Editing a nanobody against a Tersicoccus PRC-barrel domain-containing protein

Target sequence: MSPDIRIDSLLGRTVLDEAGEKVGKIGQVYLDNENGAPTWVTVKTRGKHAFVPIGLLGHTDDGATVPFSAEVLKDSPEVDVAKDLNRGREDVLYRYYGVTREQADQRASEAGHRYVRPGADDGDSLR

Starting nanobody sequence: QVQLVESGGALVQPGGSLRLSCAASGFTDRPWLMRWYRQAPGKEREWVAGMLVALGLTSYEDSVKGRFTISRDDARNTVYLQMNSLKPEDTAVYYCNVHNRKRYWGQGTQVTVSS

In silico complex, binder last:
Amino acid sequence: MSPDIRIDSLLGRTVLDEAGEKVGKIGQVYLDNENGAPTWVTVKTRGKHAFVPIGLLGHTDDGATVPFSAEVLKDSPEVDVAKDLNRGREDVLYRYYGVTREQADQRASEAGHRYVRPGADDGDSLR
Amino acid sequence: QVQLVESGGALVQPGGSLRLSCAASGFTDRPWLMRWYRQAPGKEREWVAGMLVALGLTSYEDSVKGRFTISRDDARNTVYLQMNSLKPEDTAVYYCNVHNRKRYWGQGTQVTVSS
Repeated sequence: MSPDIRIDSLLGRTVLDEAGEKVGKIGQVYLDNENGAPTWVTVKTRGKHAFVPIGLLGHTDDGATVPFSAEVLKDSPEVDVAKDLNRGREDVLYRYYGVTREQADQRASEAGHRYVRPGADDGDSLR
Repeated sequence: QVQLVESGGALVQPGGSLRLSCAASGFTDRPWLMRWYRQAPGKEREWVAGMLVALGLTSYEDSVKGRFTISRDDARNTVYLQMNSLKPEDTAVYYCNVHNRKRYWGQGTQVTVSS
């Protein structure tokens, strides 16, 4: 499981739970201000944009996957999608999902699994 | 129907250890998220430790990292918090939080670390 994932291919991608049930679609992808690496996605559900660390996403031919239910997404901390995430809001979200920033970042950067920006073709596009 | 009952809180000297338990009953499905919080007098409730069950990931607030361990016993449907090297600043009511179909809270167990 090695192909690069283009960030623009995430937009609008169906998100499934463990049982394969659709829980929403990816709305936005957030990038780290310092290195440009993707950090968060929003999952648009009925009436809510839920923030999910990108490192918790899996990817299959049927769409992206999350390791929890639609109810976990619906109950996630509210964050205004029109504003940048700050460290405090990110920390609340990491605690909610039971993971650390380091764990999420490590999972997002596993060998053979790399996110790239639209139109980027050099090896430095998301660092 | 669903109930969480914390136990194991006690008065202990600094440097001591305690193991808190959170017995969960009435759950039919595997929980997604399990967490411990604590609340000291006059302060807001703060997160202590969490577990993302499907991935087996655990996380800790910086001040308890290396001293506290969250774990789960699937057979007993029980969540534990092992607390080692206890300090006076760990004094608080400790709450278990389990997220399944809803977020469930226990009523808390008092931990007091006194020199």

The site on the target combines loop residues, including E18, P67 to S69, G98 and V99, with helical ones, including L56, E71, V72, D75, R95 to Y97, Q103 and R107. The nanobody, our binder, meets it with all three CDR loops and framework residue W47. Numbering is sequential along each chain and follows no antibody scheme. Every structure and outcome here is predicted, and none has been measured. Each mutant is built on the best design so far, the incumbent, and compared with it.

Q: What happens with L33I, in CDR1?

A: The mutant ranks about level, and the incumbent stays. Leucine lies against the target's V72, Y96 and Y97, while isoleucine keeps only Y97. A similarly hydrophobic side chain seems tolerable here even with less contact.

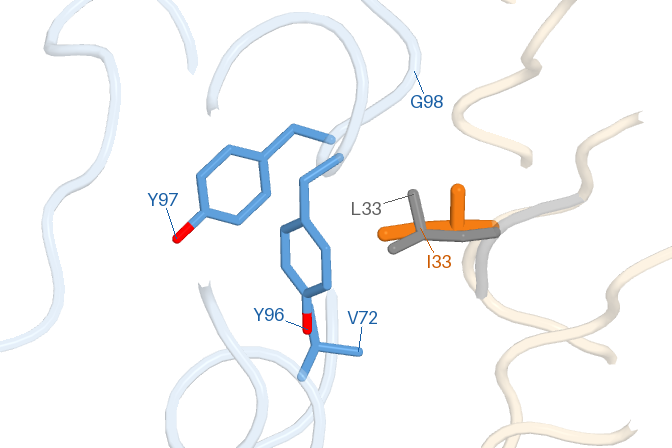
L33I near target V72, Y96 and Y97, with the old side chain gray, the new one orange and target residues blue. Throughout, dashed lines are the polar contacts of just the one model drawn; a bond that most other predictions lack is treated as absent in the text.

Q: And the same exchange in CDR2, L52I?

A: This one ranks far lower. Leucine rests among the target's L56, P67 and V99, but with isoleucine the binder cannot be placed reliably. Isoleucine branches closer to the backbone, so this hydrophobic patch may be particular about shape.

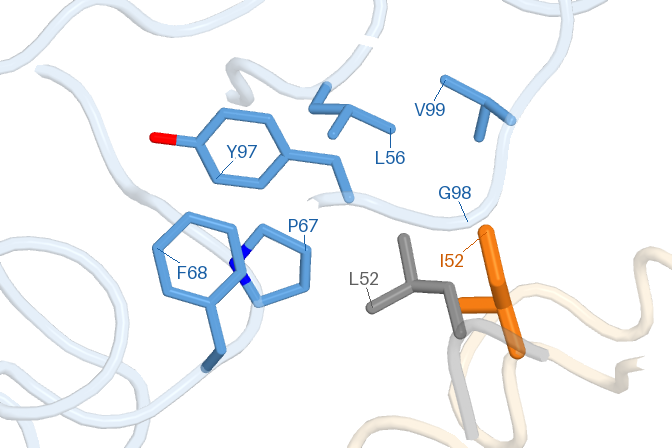
L52I with target L56, P67 and V99.

Q: What does W32N do in CDR1?

A: It ranks higher and becomes the incumbent. Tryptophan spreads over the target's E18, P67, F68, S69 and V72 and hydrogen-bonds to S69. Asparagine instead hydrogen-bonds to the backbone of P67. In CDR3, the backbone of binder N100 gains a hydrogen bond to target S69, and binder R101 meets target E71. Removing the bulky ring may let CDR3 settle closer.

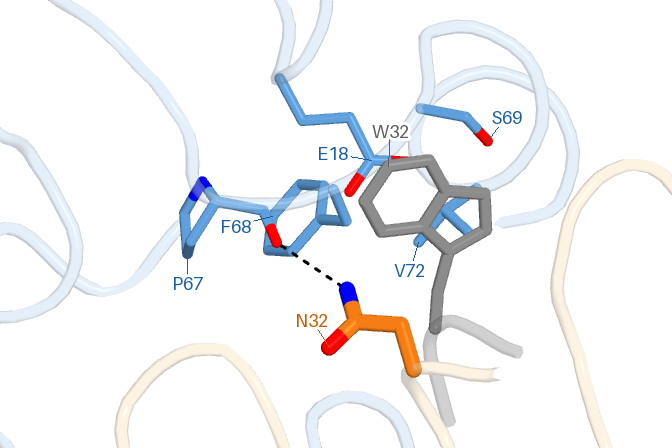
W32N with target E18, P67, F68, S69 and V72.

Q: How does R103Y, in CDR3, compare?

A: It ranks lower and is dropped. Arginine donates a hydrogen bond to the backbone of target D75, whereas tyrosine finds no lasting partner. The lost bond may matter in this mutant, even though binder H99 gains one to target Y96.

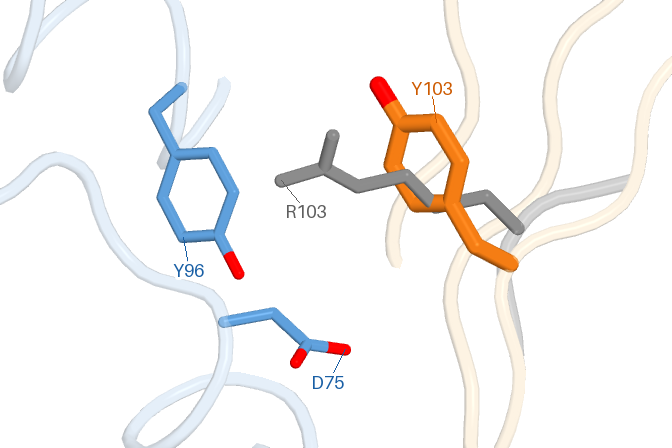
R103Y with target D75 and Y96.

Q: What about L52F?

A: The mutant falls far below the incumbent. Leucine touches the target's L56 and V99, while phenylalanine lies against P67, F68 and Y97 instead. Binder L33 loses target Y97, and binder S59 loses its hydrogen bond to the backbone of target G98. The larger ring appears to unsettle its neighbours.

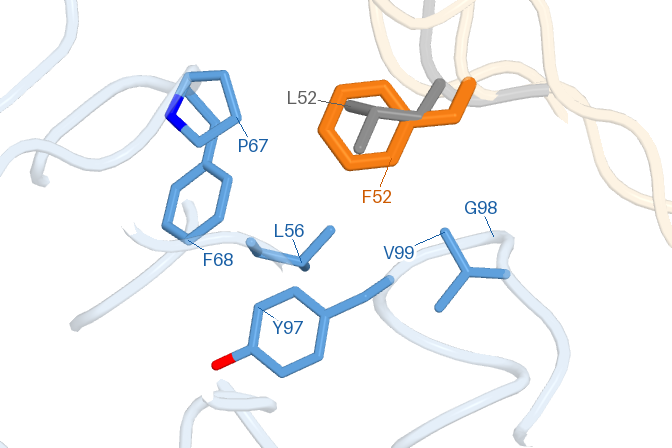
L52F with target L56, P67, F68, Y97 and V99.

Q: Suppose CDR3 takes N100K+R103W?

A: The pair ranks higher, and both edits are carried forward. The backbone of binder N100 hydrogen-bonds to target S69, whereas lysine only grazes S69 and E71. Tryptophan exchanges arginine's bond to target D75 for contact with Y96. Binder H99 trades target Y96 for E71, which binder R101 stops lying against. Lysine may suit the acidic surroundings and tryptophan the aromatic neighbour, but neither can be credited alone.

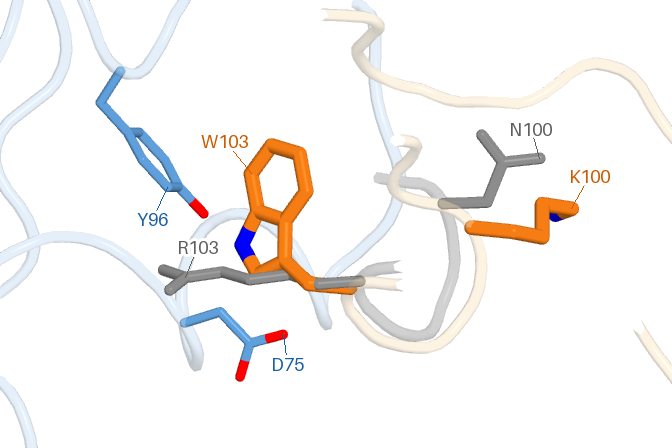
N100K+R103W with target D75 and Y96.

Q: Back in CDR1, how does R35Y fare?

A: It ranks lower, so arginine stays. Both side chains lean on target Y96, and tyrosine also hydrogen-bonds to its backbone. The contacts do not explain the drop, which shows that an added hydrogen bond need not improve a design.

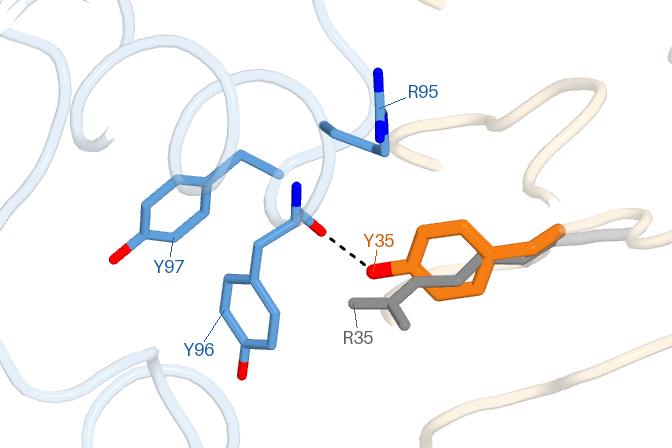
R35Y with target R95, Y96 and Y97.

Q: What comes of G50L+L55T in CDR2?

A: A far lower rank, with no trustworthy model of the complex. In the incumbent, binder G50 just brushes target G98, and binder L55 lies against target P67 and R107. Leucine may be too large for the glycine's space, or threonine too short and polar to cover the proline. The pair cannot tell us which.

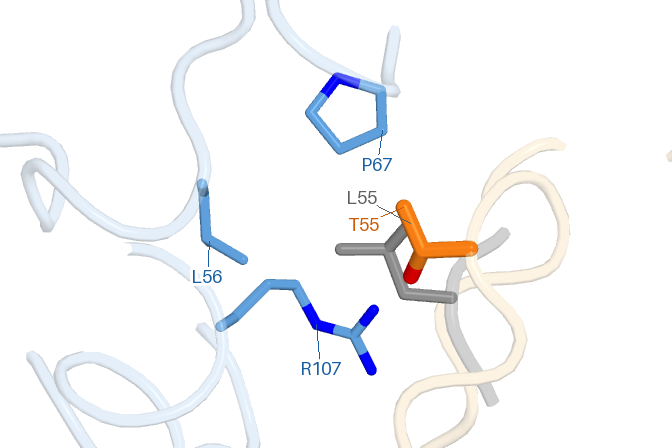
L55T with target L56, P67 and R107.

Q: What if CDR2 takes on charges, with L57E+S59K?

A: The mutant ranks far lower. Glutamate keeps leucine's contacts with target V99 and Q103. Serine hydrogen-bonds to the backbone of target G98 and touches V99; lysine gives up that bond, forms a salt bridge with target D91 and stretches along Y94, R95, G98, V99 and T100. Binder T58 also gains a backbone bond to G98. Contacts grow, but placing charges against hydrophobic V99 may cost more than they return.

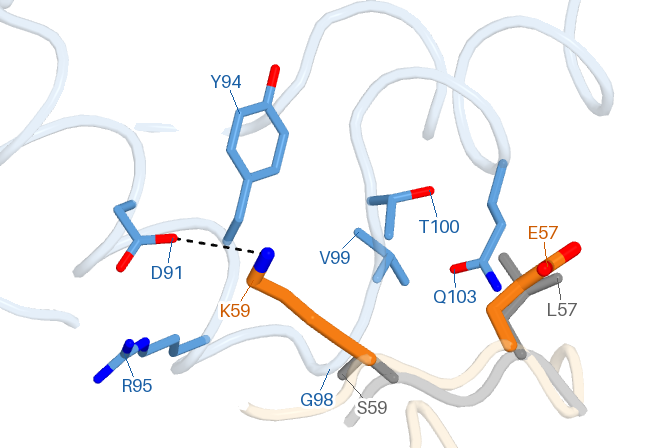
L57E+S59K with target D91, R95, G98, V99 and Q103.

Q: How about L52G+L57P?

A: This too ranks far lower, and the prediction settles on no dependable arrangement. Both leucines cover target V99, with L52 also reaching target L56 and L57 reaching target Q103. Glycine removes a side chain and proline constrains the backbone, so either could undo the fit of CDR2.

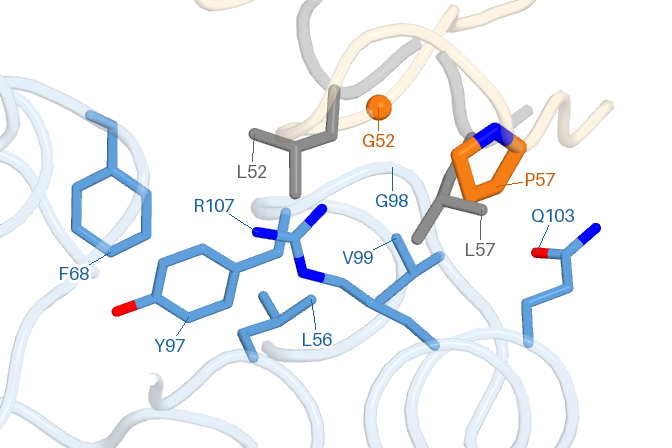
L52G+L57P with target L56, V99 and Q103.

Q: What does W103Q do in CDR3?

A: It ranks higher and takes over as incumbent. Tryptophan rests on target Y96, which glutamine hardly reaches. Binder H99 returns from target E71 to Y96, while target E18 gains a hydrogen bond from binder N32 and a salt bridge with binder K100. The benefit seems indirect, with a smaller side chain leaving room for others. Neither a ring at this position nor its old bond to target D75 appears essential.

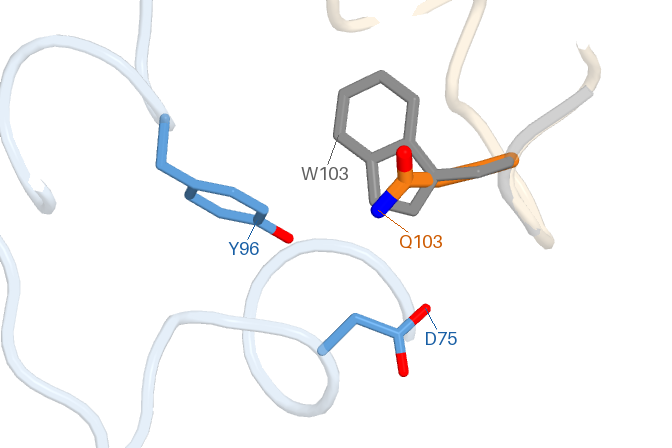
W103Q with target D75 and Y96.

Q: And R101G, in the same loop?

A: The rank drops a long way. In the incumbent, arginine forms a salt bridge with target E71, which glycine scarcely approaches. Binder H99 picks up contact with E71, but binder K100 loses its backbone hydrogen bond to target S69. Losing the charge pair probably hurts, and glycine may also loosen the loop.

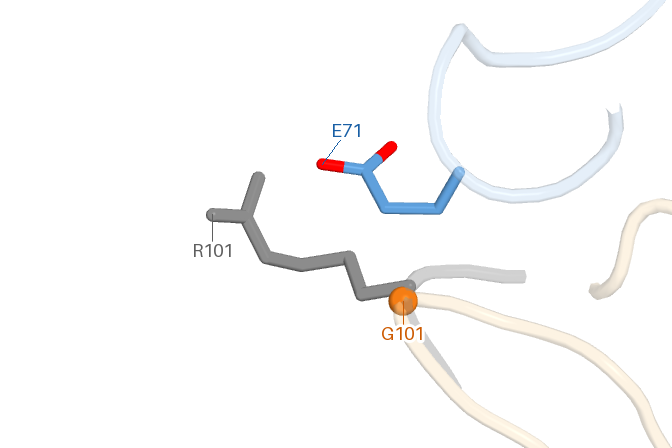
R101G with target E71.

Q: What follows from L33Q+L55F, across CDR1 and CDR2?

A: A far lower rank. Glutamine keeps target V72 but loses leucine's contacts with Y96 and Y97. Phenylalanine retains target P67 and R107 and adds L56. At target G98, binder L52 gains contact and a backbone bond, while binder S59 loses its hydrogen bond. A polar group may suit the tyrosines poorly, or the ring may shift CDR2; the effects cannot be separated.

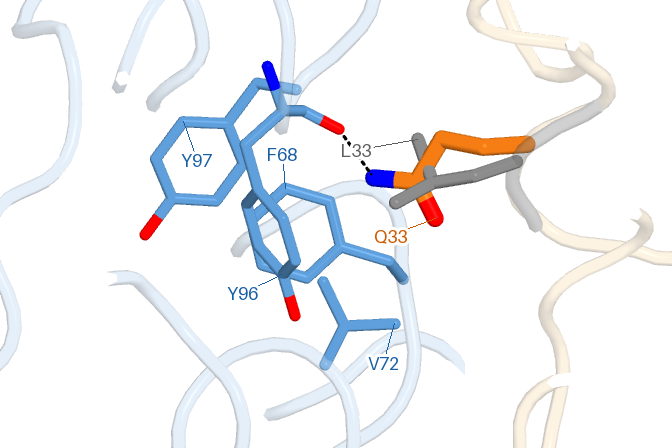
L33Q with target V72, Y96 and Y97.

Q: Where does L52T+K102R land?

A: It ranks lower than the incumbent. Threonine trades leucine's contacts with target L56 and V99 for a hydrogen bond to the backbone of Y97. Neither lysine nor arginine at binder position 102 engages the target consistently. Binder L55 and L57 gain target L56 and R107 respectively, and binder S59 now bonds to target G98 through its own backbone. However, binder A54 leaves target P67, and binder N32 loses a bond to target S69. Lost hydrophobic cover at position 52 is the likelier cause, though that edit is not isolated.

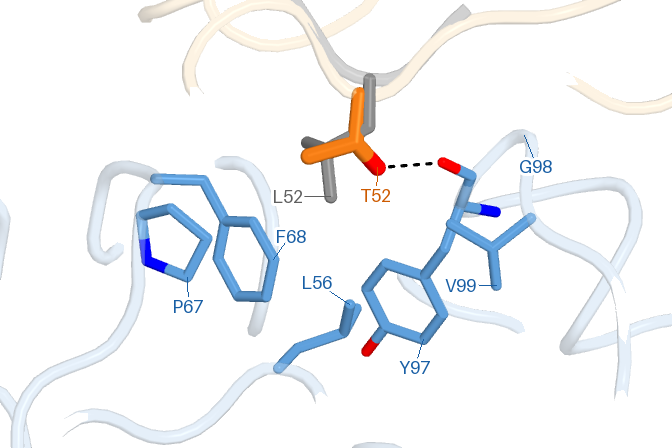
L52T with target L56, Y97 and V99.

Q: What about M51T, in CDR2?

A: It ranks far lower. Methionine and threonine both only skim target G98. Yet binder N32 loses its hydrogen bonds to target S69 and its contact with F68, bonding to the backbone of P67 instead, while binder H99 gains a bond to target Y96. Methionine may support the loops from within, so that replacing it is felt at a distance.

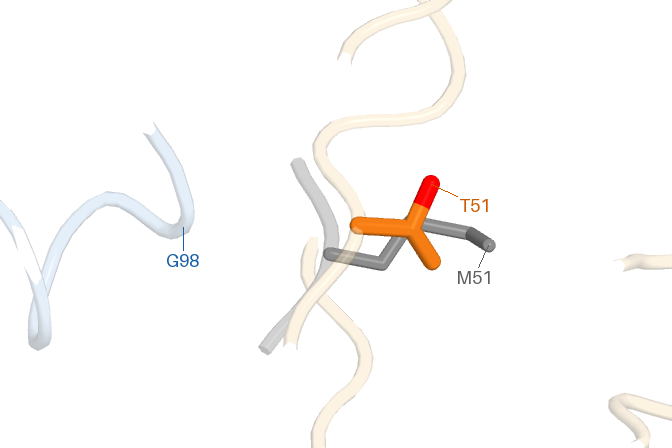
M51T with target G98.

The best design overall carries W32N+N100K+R103Q. It ranks far higher than the start, and its interface is predicted with confidence.

Final nanobody sequence: QVQLVESGGALVQPGGSLRLSCAASGFTDRPNLMRWYRQAPGKEREWVAGMLVALGLTSYEDSVKGRFTISRDDARNTVYLQMNSLKPEDTAVYYCNVHKRKQYWGQGTQVTVSS

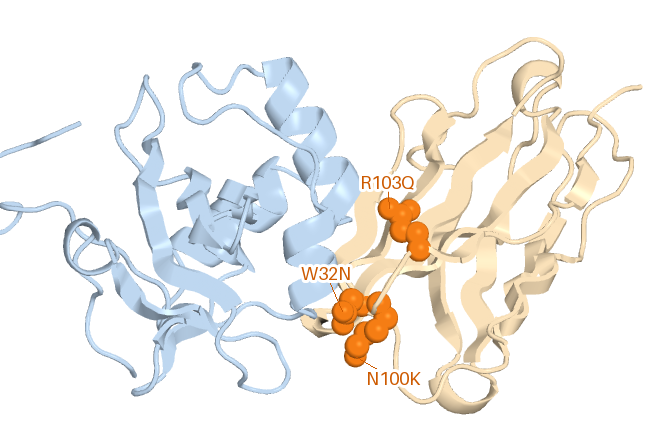
The whole final complex, with the target pale blue, the binder pale orange and the side chains that differ from the start as orange spheres.

What, then, does this target want? Over its L56, P67 and V99, the predictions favor hydrophobic side chains from CDR2: L52, A54, L55 and L57. Leucine at 52 has the clearest support, since every mutant replacing it ranks lower. Beside these, binder S59 bonds to the backbone of target G98. Around the target's V72, Y96 and Y97, the favored binder residues are a hydrophobic L33, with isoleucine tolerated, along with R35 and H99, the histidine also bonding to target D75. Binder W47 rests against target R95.

Along the target's E18, S69 and E71, the predictions favor polar and positive partners: a compact N32 for hydrogen bonds to E18 and S69, K100 to pair with E18, and R101 to pair with E71. At binder position 103, glutamine is preferred to tryptophan despite making little contact.

The predictions disfavor tryptophan at binder position 32, tyrosine at 35, glycine at 101 and threonine in place of M51. On the weaker evidence of paired edits, they also argue against charges beside target V99, a polar residue at binder position 33, and bulk or proline added to CDR2.